Binder notes: a 90-residue minibinder against the putative pre-16S rRNA nuclease of candidate division WOR_3 bacterium SM1_77

Target, putative pre-16S rRNA nuclease (possibly one domain of it): MRIMAIDYGLKRVGVAITDALCTIAQPLLTIEPRSASALIKRLKCIAQENEVGLIILGNPLSLQGKSTEMSNRIERFLKKLRRSIDVEVVLWDERYVSKYAMNRMRSLGISGKKEEIDRIAAAIILDEYLESKRA
Starting binder design: SAIDKLFRWLLEVLAMQEEVGGGARSSEIKAQLFRLFKKVFRSMDDIVESAMREDAGEKVSPEEIKALQQQLKDLEKKVKEMRKKVEAEN

Co-folded model of the target and the binder:
């Protein structure tokens, strides 16, 4: 059973996944959603294909300067996802340091790498989750 | 700025590591890539702290910049070594 993490964004959504033993976080892909429904359909397919047992959704409250509009969008998306998928979905706070680093790298404008940055950001969320669960 | 150059270099290292990880098939190599990913995390912490100090108007010493540069150079070398291991898998 694998864990999947989602870095939700307006234009692009980063996705990362673990191995079957939940020891390694890896970037998987980037989605450019046409709608919340299309995104959820795609996420359900990915979750089924990879035997995902848990989904980690990056929490907007961990982002400095995030607008109230983005917070509302993520909350609405979370509700839709939970109703549509039978996999547990957890809202997760990313470390501020990690978010600062990824935002800084996005702002530096390495233009052919935006999808890579989004996938990497999702993998960072997933790795931080895995670290938090180690005893 | 020197800090911005370090962030750009860090992004290049992360992108290289993603490419290498996408090619790995062995669980042993994937475990090694995971440990390397964690080291990149630690480099982020140091670089971010330096960037936050510079943003607050504190100058980061040339000696500290050189230390961060050496850390990134070492990480890049390890990623390139892992690339060779993954290529040998094929």
């Amino acid at each position: 059973m694998r864990i999947m993490a989602i870095d939700y964004g307006l234009k692009r959504v980063g996705v990362a996944i673990t191995d079957a033993l939940c020891t390694i976080a890896q970037p998987l892909l980037t989605i450019e959603p046409r709608s919340a429904s299309a995104l959820i359909k795609r996420l359900k397919c990915i979750a089924q294909e990879n035997e995902v047992g848990l989904i980690i959704l990056g929490n907007p409250l961990s982002l400095q300067g995030k607008s109230t509009e983005m917070s509302n969008r993520i909350e609405r998306f979370l509700k839709k996802l939970r109703r549509s998928i039978d996999v547990e979905v957890v809202l997760w706070d990313e470390r501020y340091v990690s978010k600062y680093a990824m935002n800084r790298m996005r702002s530096l404008g390495i233009s052919g790498k935006k999808e890579e940055i989004d996938r990497i950001a999702a993998a960072i969320i997933l790795d931080e989750y895995l670290e938090s669960k180690r005893a | 700025s020197a800090i911005d150059k370090l962030f750009r270099w860090l992004l290049e290292v992360l992108a290289m590591q993603e490419e290498v990880g996408g090619g790995a098939r062995s669980s042993e190599i994937k475990a090694q890539l995971f440990r390397l990913f964690k080291k990149v995390f630690r480099s982020m912490d140091d670089i971010v702290e330096s960037a936050m100090r510079e943003d607050a108007g504190e100058k980061v010493s040339p000696e500290e910049i050189k230390a961060l540069q050496q850390q990134l150079k070492d990480l890049e070398k390890k990623v390139k070594e892992m690339r060779k291991k993954v290529e040998a898998e094929n």

All structures and outcomes on this page are computed: they are a model's predictions of binding, not measurements, and whether any of these designs really binds is unknown.

The site lies mostly on target helices. Its middle is largely nonpolar, with Val97, Ala101, Met105, Leu108, Ile117, Ile120, Ala123 and Ile124, and Tyr96 and Tyr100 add aromatic surface at one end. Charged residues surround this: Arg95, Arg104, Lys113 and Arg119 are basic, while Glu116, Asp127, Glu128 and Glu131 are acidic. A loop and short strand, from Asp19 to Pro27, complete the site. The binder meets it with its first two helices. In the starting design, helix 1 contributes Phe7, Leu11 and Leu14, and helix 2 contributes Phe34, Phe37, Phe41, Val48 and Met52. The binder's Asp4, Glu18, Lys38, Asp45 and Asp55 form salt bridges around them. The starting design is the first current lead.

1. Variant 1 carries two replacements, L14F in helix 1 and V48L in helix 2, and computed binding goes down sharply. In the current lead, Leu14 rests on the target's Met105 and Ile120, and Val48 touches Val97, Tyr100 and Ala101. With both replaced, the model no longer settles on a trustworthy placement, so no new contacts can be read. Both new side chains are larger, and crowding is a possible cause, but the pair cannot be separated. The lead stays as it was.

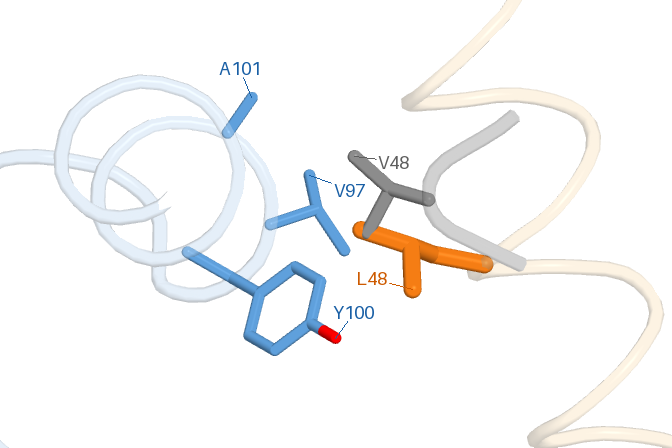
Close-up of V48L, with the old side chain in gray, the new one in orange and the target's Val97, Tyr100 and Ala101 in blue. The close-ups each come from a single predicted structure, whose polar contacts are dashed; the discussion ignores those that don't recur across predictions.

2. Variant 2 combines K30F and F37Y, both in helix 2. Computed binding goes down by a large margin, and the lead is unchanged. Lys30 lies against the target's Ile24, and Phe37 covers Ala123, Ile124 and Asp127. After the replacements the binder has no reliable modelled position. Tyr37 adds a polar hydroxyl where Phe37 meets largely nonpolar neighbors, which may be unfavorable, although K30F could equally be responsible.

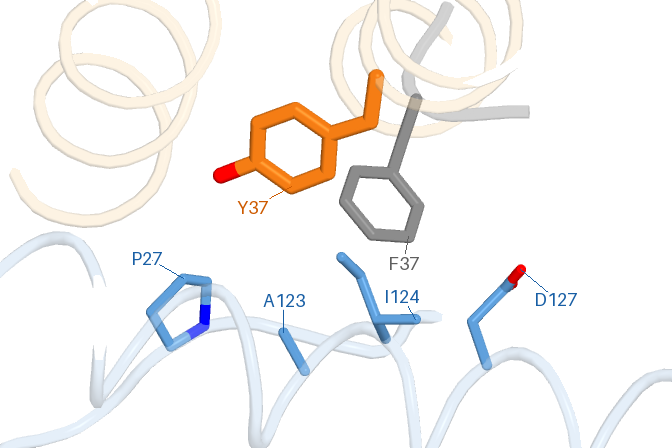
Close-up of F37Y, the variant laid onto the earlier design's pose, with the target's Pro27, Ala123, Ile124 and Asp127.

3. Variant 3 pairs R8F in helix 1 with M52K in helix 2; computed binding goes down heavily. Arg8 touches the target's Leu108 in the current lead, and Met52 sits on Tyr96 and Tyr100. Again the model gives no dependable placement for the changed binder. Lys52 puts a charge where a nonpolar side chain met two aromatic rings, which may be part of the cost, but the effect of R8F is not isolated. Neither replacement is kept.

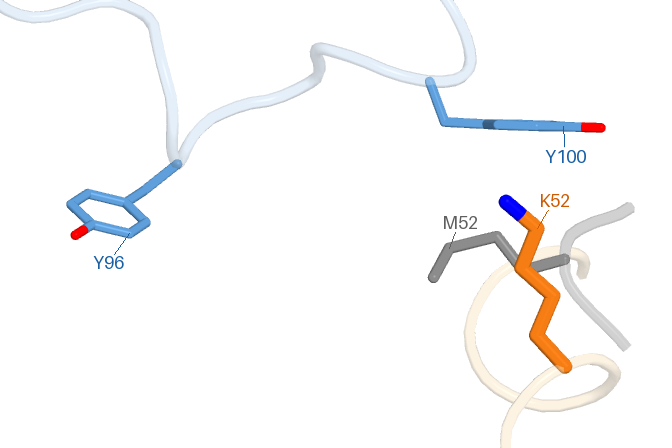
Close-up of M52K beside the target's Tyr96 and Tyr100.

4. Variant 4 has A15V in helix 1 and E49A in helix 2, and computed binding goes up clearly. Ala15 comes only marginally near the target's Glu116 and Ile120, whereas Val15 makes firm contact with Lys113 and Glu116. Position 49 has no lasting target contact before or after. Elsewhere, Leu10 gains Met105, Glu18 gains Ile120, and the Arg8 side chain exchanges Leu108 for a hydrogen bond to the backbone of Gly109. The larger Val15 probably covers more of the target, though the two replacements were not tested apart. Both are carried forward in the new current lead.

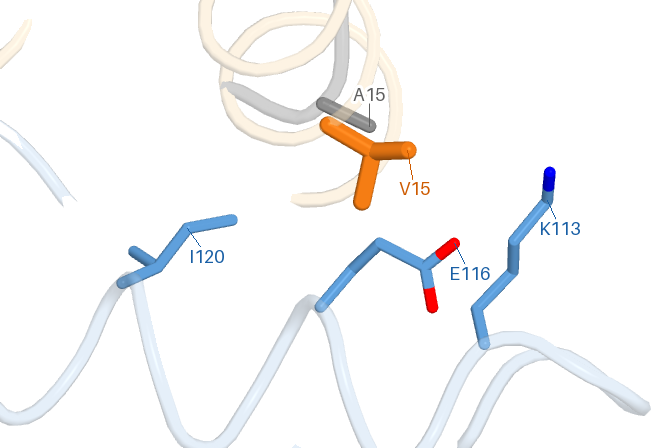
Close-up of A15V with the target's Lys113, Glu116 and Ile120.

5. Variant 5 makes one replacement, F34W in helix 2. Computed binding goes down sharply, so Phe34 remains. In the lead, Phe34 touches the target's Thr23 and Ile24. Trp34 instead hydrogen-bonds to the backbone of Ala25 and reaches Ile120 and Ala123, but the whole binder shifts. Phe37 and Phe41 pick up contacts, while Asp4 loses Leu108, Phe7 loses Tyr100 and Leu10 loses Met105. The larger Trp side chain may not fit the lead's original placement.

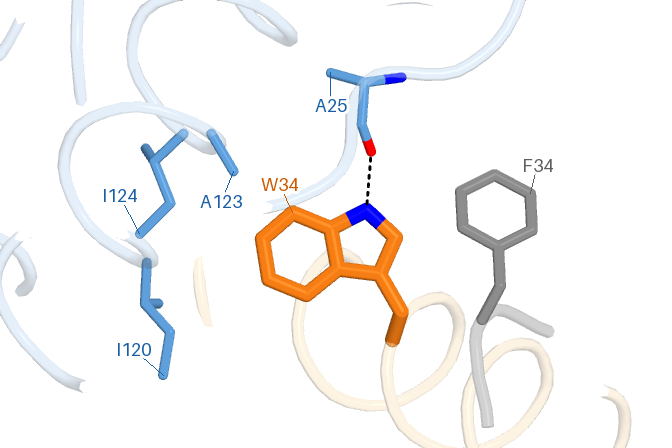
Close-up of F34W, the old binder laid onto the new pose, with the target's Ala25, Ile120, Ala123 and Ile124.

6. Variant 6 has the single replacement F41K in helix 2, and computed binding goes up by a large margin. Phe41 contacts the target's Ile124 in the lead. Lys41 forms salt bridges with Asp127 and Glu128, despite lying near the like-charged Arg95. A positive side chain plausibly suits this acidic stretch better than an aromatic one. Arg8 returns to Leu108 and gives up its hydrogen bond at Gly109, while Phe34 trades Thr23 for Ala25 and Asp127. F41K joins A15V and E49A in the new current lead.

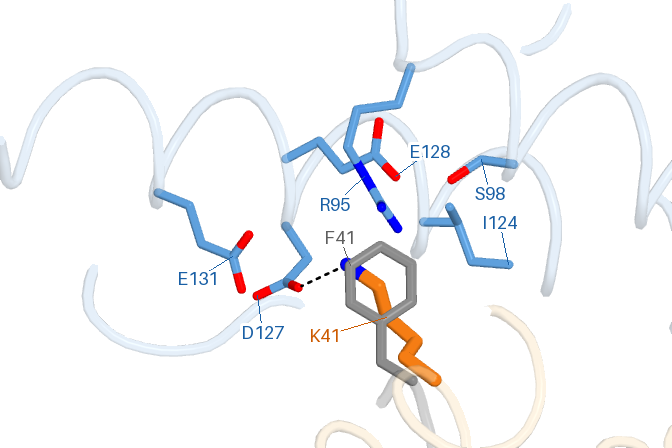
Close-up of F41K with the target's Arg95, Ser98, Ile124, Asp127, Glu128 and Glu131.

7. Variant 7 changes helix 1 with the replacement F7W; computed binding goes down greatly. Phe7 lies over the target's Tyr100, Ala101, Arg104 and Met105, a central group of contacts. With Trp7 the model cannot place the binder with confidence. Trp is also aromatic but larger, so lack of room is a reasonable inference. The lead keeps Phe7.

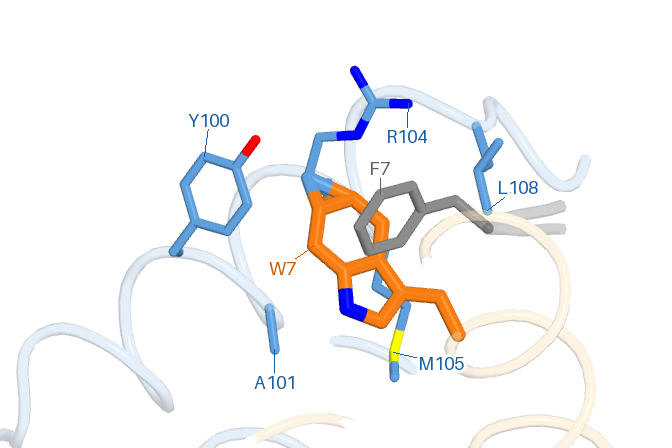
Close-up of F7W with the target's Tyr100, Ala101, Arg104, Met105 and Leu108.

8. Variant 8 brings L14F together with E19Q, both in helix 1, and computed binding goes down steeply. Leu14 contacts the target's Met105 and Ile120; Phe14 keeps Ile120 but exchanges Met105 for Glu116. Glu19 has a salt bridge with Lys113, though it also lies near the like-charged Glu116, and Gln19 has no lasting contact. The binder shifts, and Phe7 swaps Tyr100, Ala101 and Arg104 for Leu108 and Ile117. Neutral Gln19 cannot replace the salt bridge, which may contribute, but the two replacements are not separated. The lead is retained.

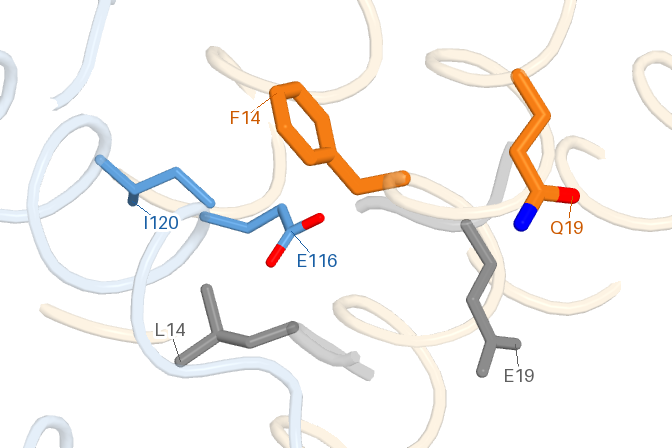
Close-up of L14F and E19Q, the old binder laid onto the new pose, with the target's Glu116 and Ile120.

9. Variant 9 joins E19K in helix 1 to F34K in helix 2. The outcome is a large fall in computed binding, and neither replacement is adopted. Glu19 is salt-bridged to the target's Lys113, and Phe34 touches Ile24, Ala25 and Asp127. No credible placement emerges for the altered binder. Lys19 would carry the same charge as Lys113, a likely drawback, while the share due to F34K remains open.

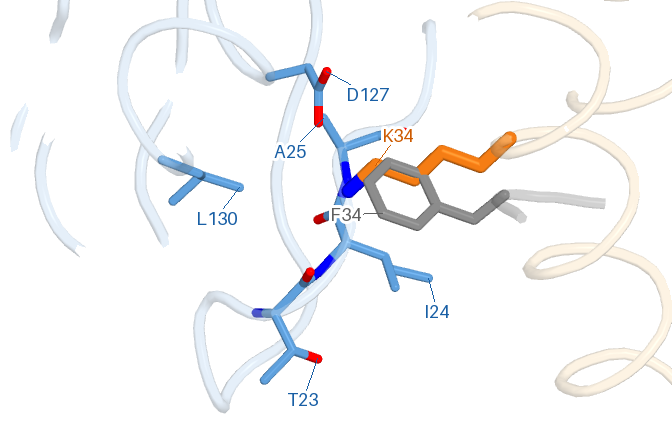
Close-up of F34K, the variant laid onto the earlier design's pose, with the target's Thr23, Ile24, Ala25, Asp127 and Leu130.

10. Variant 10 contains E18D in helix 1 and F37L in helix 2; computed binding goes down strongly. Glu18 touches the target's Pro27 and Ile120 and forms a salt bridge with Arg119. Asp18 keeps that salt bridge, loses the other two contacts and comes close to the like-charged Glu116. Phe37 covers Ala123, Ile124 and Asp127, whereas Leu37 has only marginal contact with Ile120 and Ile124. The binder also shifts, costing Phe7 its contact with Tyr100 and Leu10 its contact with Met105. Both new side chains are smaller and may cover too little. The lead does not change.

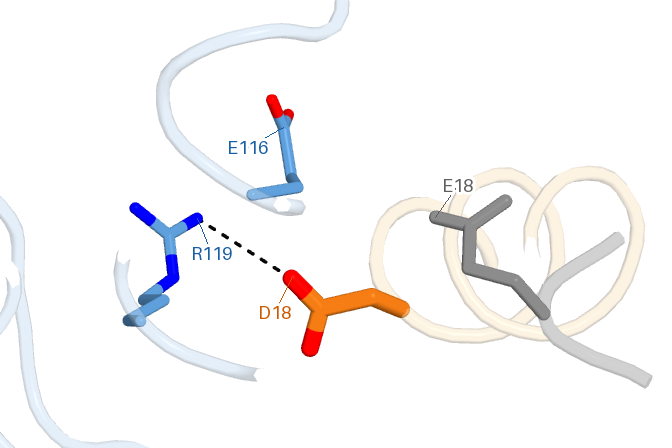
Close-up of E18D, the old binder laid onto the new pose, with the target's Glu116 and Arg119.

11. Variant 11 consists of V15A, which restores the starting residue in helix 1, and F34L in helix 2. Computed binding goes down by a wide margin. Val15 contacts the target's Lys113 and Glu116, and Phe34 contacts Ile24, Ala25 and Asp127. The model finds no convincing position once both are replaced. Each change removes nonpolar bulk, which may weaken coverage, but their separate effects are unknown. Val15 and Phe34 stay in the lead.

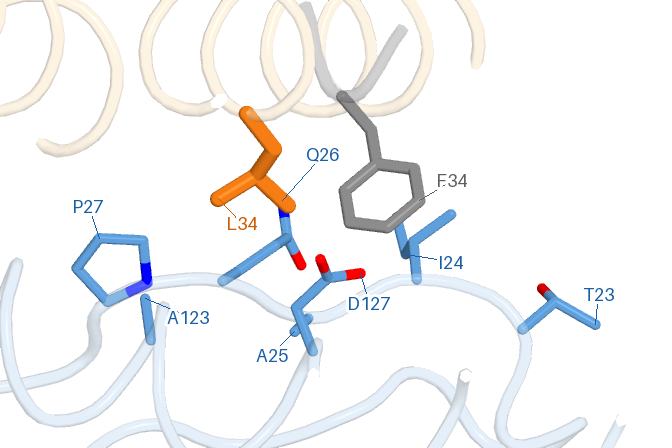
Close-up of F34L, the variant laid onto the earlier design's pose, with the target's Thr23, Ile24, Ala25, Gln26, Pro27, Ala123 and Asp127.

12. Variant 12 tests L11F alone in helix 1, and computed binding goes down severely. Leu11 contacts the target's Met105, Gly109, Ile110 and Ile117. Phe11 lands on Glu116 and Ile120 instead, and the binder moves. Asp4 loses its salt bridge with Arg104, and Phe7 loses Tyr100 and Ala101. With the rest of the lead unchanged, the larger ring seems not to be accommodated in the old placement. Leu11 is kept.

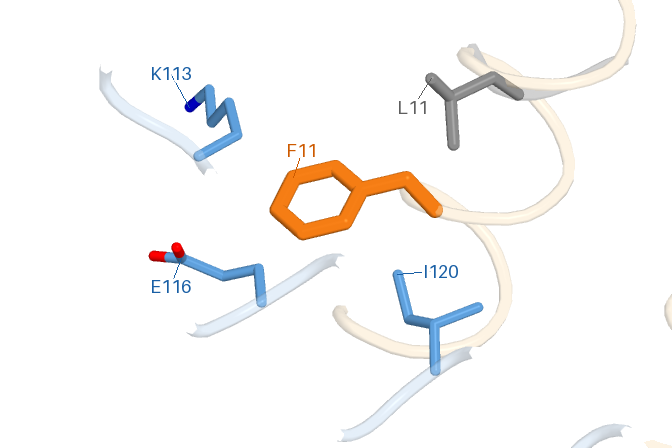
Close-up of L11F, the old binder laid onto the new pose, with the target's Lys113, Glu116 and Ile120.

13. Variant 13 makes the single replacement E19A in helix 1. Computed binding goes down sharply, leaving the lead as it was. Glu19 pairs with the target's Lys113 but also sits near Glu116, and Ala19 can do neither. The binder's modelled placement becomes unreliable. Loss of the salt bridge may matter, yet removing the acid near Glu116 should help, so the contacts explain the size of the drop only in part.

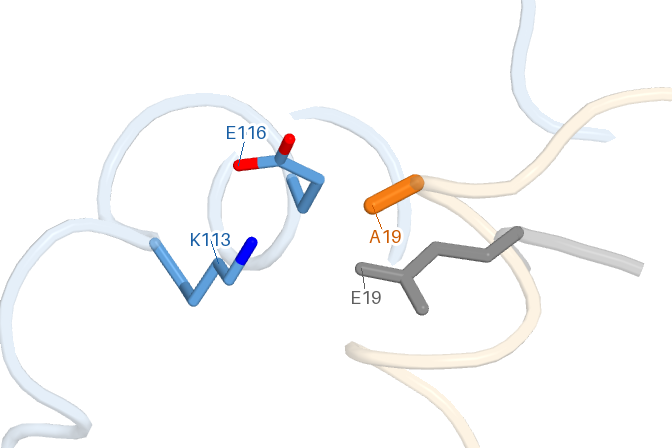
Close-up of E19A with the target's Lys113 and Glu116.

14. Variant 14 combines L11F and E18F in helix 1, and computed binding goes up clearly. Phe11 keeps the target's Met105, Ile110 and Ile117, gives up Gly109 and adds Lys113 and Glu116. Glu18 loses its salt bridge with Arg119, but Phe18 covers Gln26, Pro27, Ile120 and Ala123, a mostly nonpolar group that plausibly suits an aromatic side chain. Lys30 gains a salt bridge with Asp19, while Glu19 loses its own with Lys113. L11F alone lowers computed binding in the same lead, so its value here appears to depend on E18F, which was not tested alone. Both are carried forward.

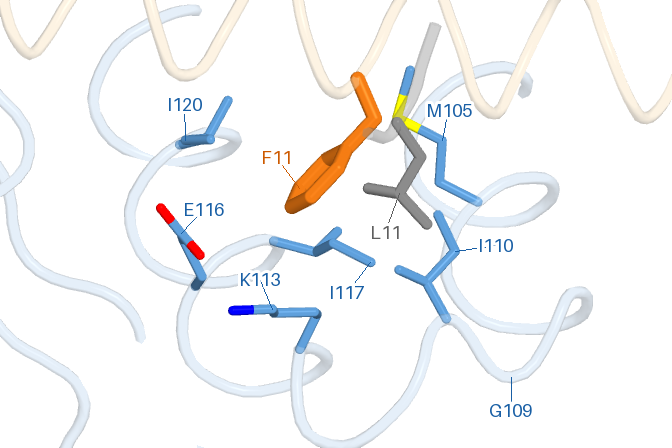
Close-up of L11F with the target's Met105, Gly109, Ile110, Lys113, Glu116, Ile117 and Ile120.

15. Variant 15 has F11W in helix 1 and D45K in helix 2; computed binding goes down drastically. Phe11 contacts the target's Met105, Ile110, Lys113, Glu116 and Ile117, while Asp45 forms a salt bridge with Arg95 and touches Val97. No trustworthy placement remains after the replacements. Lys45 would face Arg95 with like charge, a probable penalty, although F11W may also contribute. The lead retains Phe11 and Asp45.

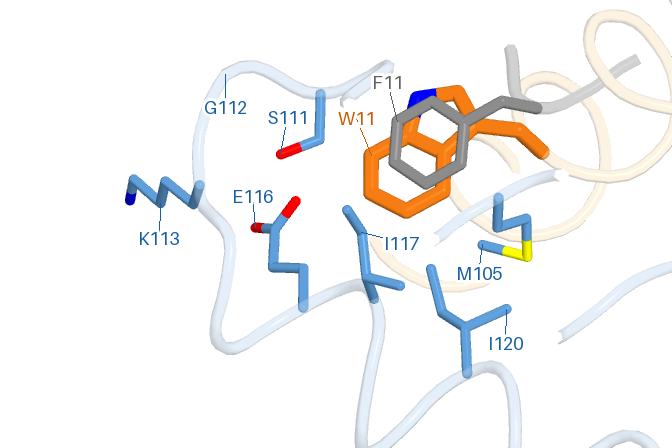
Close-up of F11W with the target's Met105, Ser111, Gly112, Lys113, Glu116, Ile117 and Ile120.

16. Variant 16 introduces D45W and V48M, both in helix 2, and computed binding holds level. Trp45 gives up the salt bridge with the target's Arg95 but still touches Arg95 and Val97, and it hydrogen-bonds to Ser98. Met48 keeps Val97, Tyr100 and Ala101 and adds Arg104. Asp55 gains a salt bridge with Arg104, while Ala51 loses Tyr100 and Met52 loses Leu63. The gains and losses may roughly cancel. With no improvement, neither replacement is carried forward.

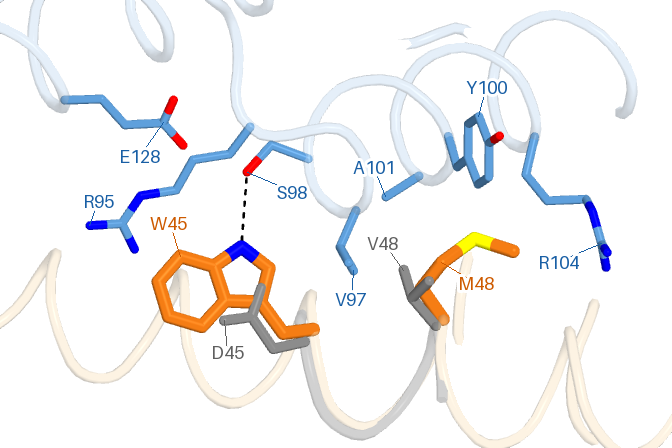
Close-up of V48M and D45W with the target's Arg95, Val97, Ser98, Tyr100, Ala101, Arg104 and Glu128.

The best design overall is variant 14, which differs from the start by L11F, A15V, E18F, F41K and E49A. Its computed binding is far above that of the starting design, and its modelled interface is confident.

Final binder design: SAIDKLFRWLFEVLVMQFEVGGGARSSEIKAQLFRLFKKVKRSMDDIVASAMREDAGEKVSPEEIKALQQQLKDLEKKVKEMRKKVEAEN

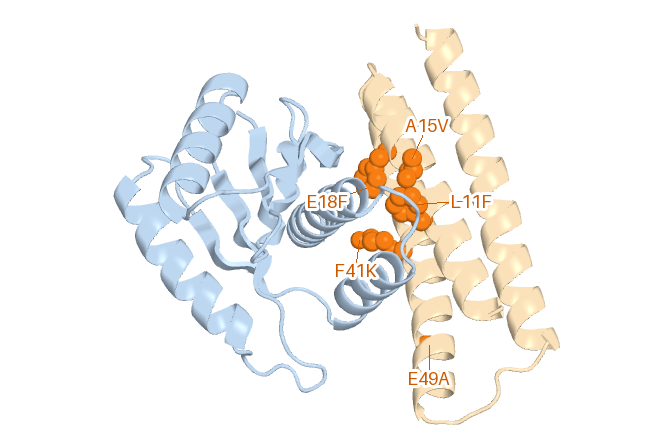
The whole final complex, with the target in pale blue, the binder in pale orange and the side chains that differ from the start shown as orange spheres.

For this target, the predictions favor a nonpolar face on helix 1, built from Phe7, Phe11, Leu14, Val15 and Phe18. Phe7 should not become Trp. Phe11 is favored only alongside Phe18, and Val15 was supported only in combination with other replacements. Glu19 is best left alone: Gln, Lys and Ala all accompany large drops, although only Ala was tested by itself, and the final design no longer has its salt bridge with the target's Lys113.

On helix 2, the clearest single lesson is Lys41, whose positive charge suits the acidic residues Asp127, Glu128 and Glu131. Phe34 is favored over Trp, with Lys and Leu also doing badly in paired variants. Phe37 and Met52 look worth keeping as nonpolar contacts, on paired evidence only. At position 45, Asp matches Arg95; Trp is tolerated together with Met48, while Lys appears in a failed pair. Val48 or Met48 fits beside Val97, Tyr100 and Ala101, while Leu48 remains doubtful. In general, the predictions favor matching charge at the rim, keeping nonpolar side chains over the center, and being wary of extra bulk unless neighboring residues change with it.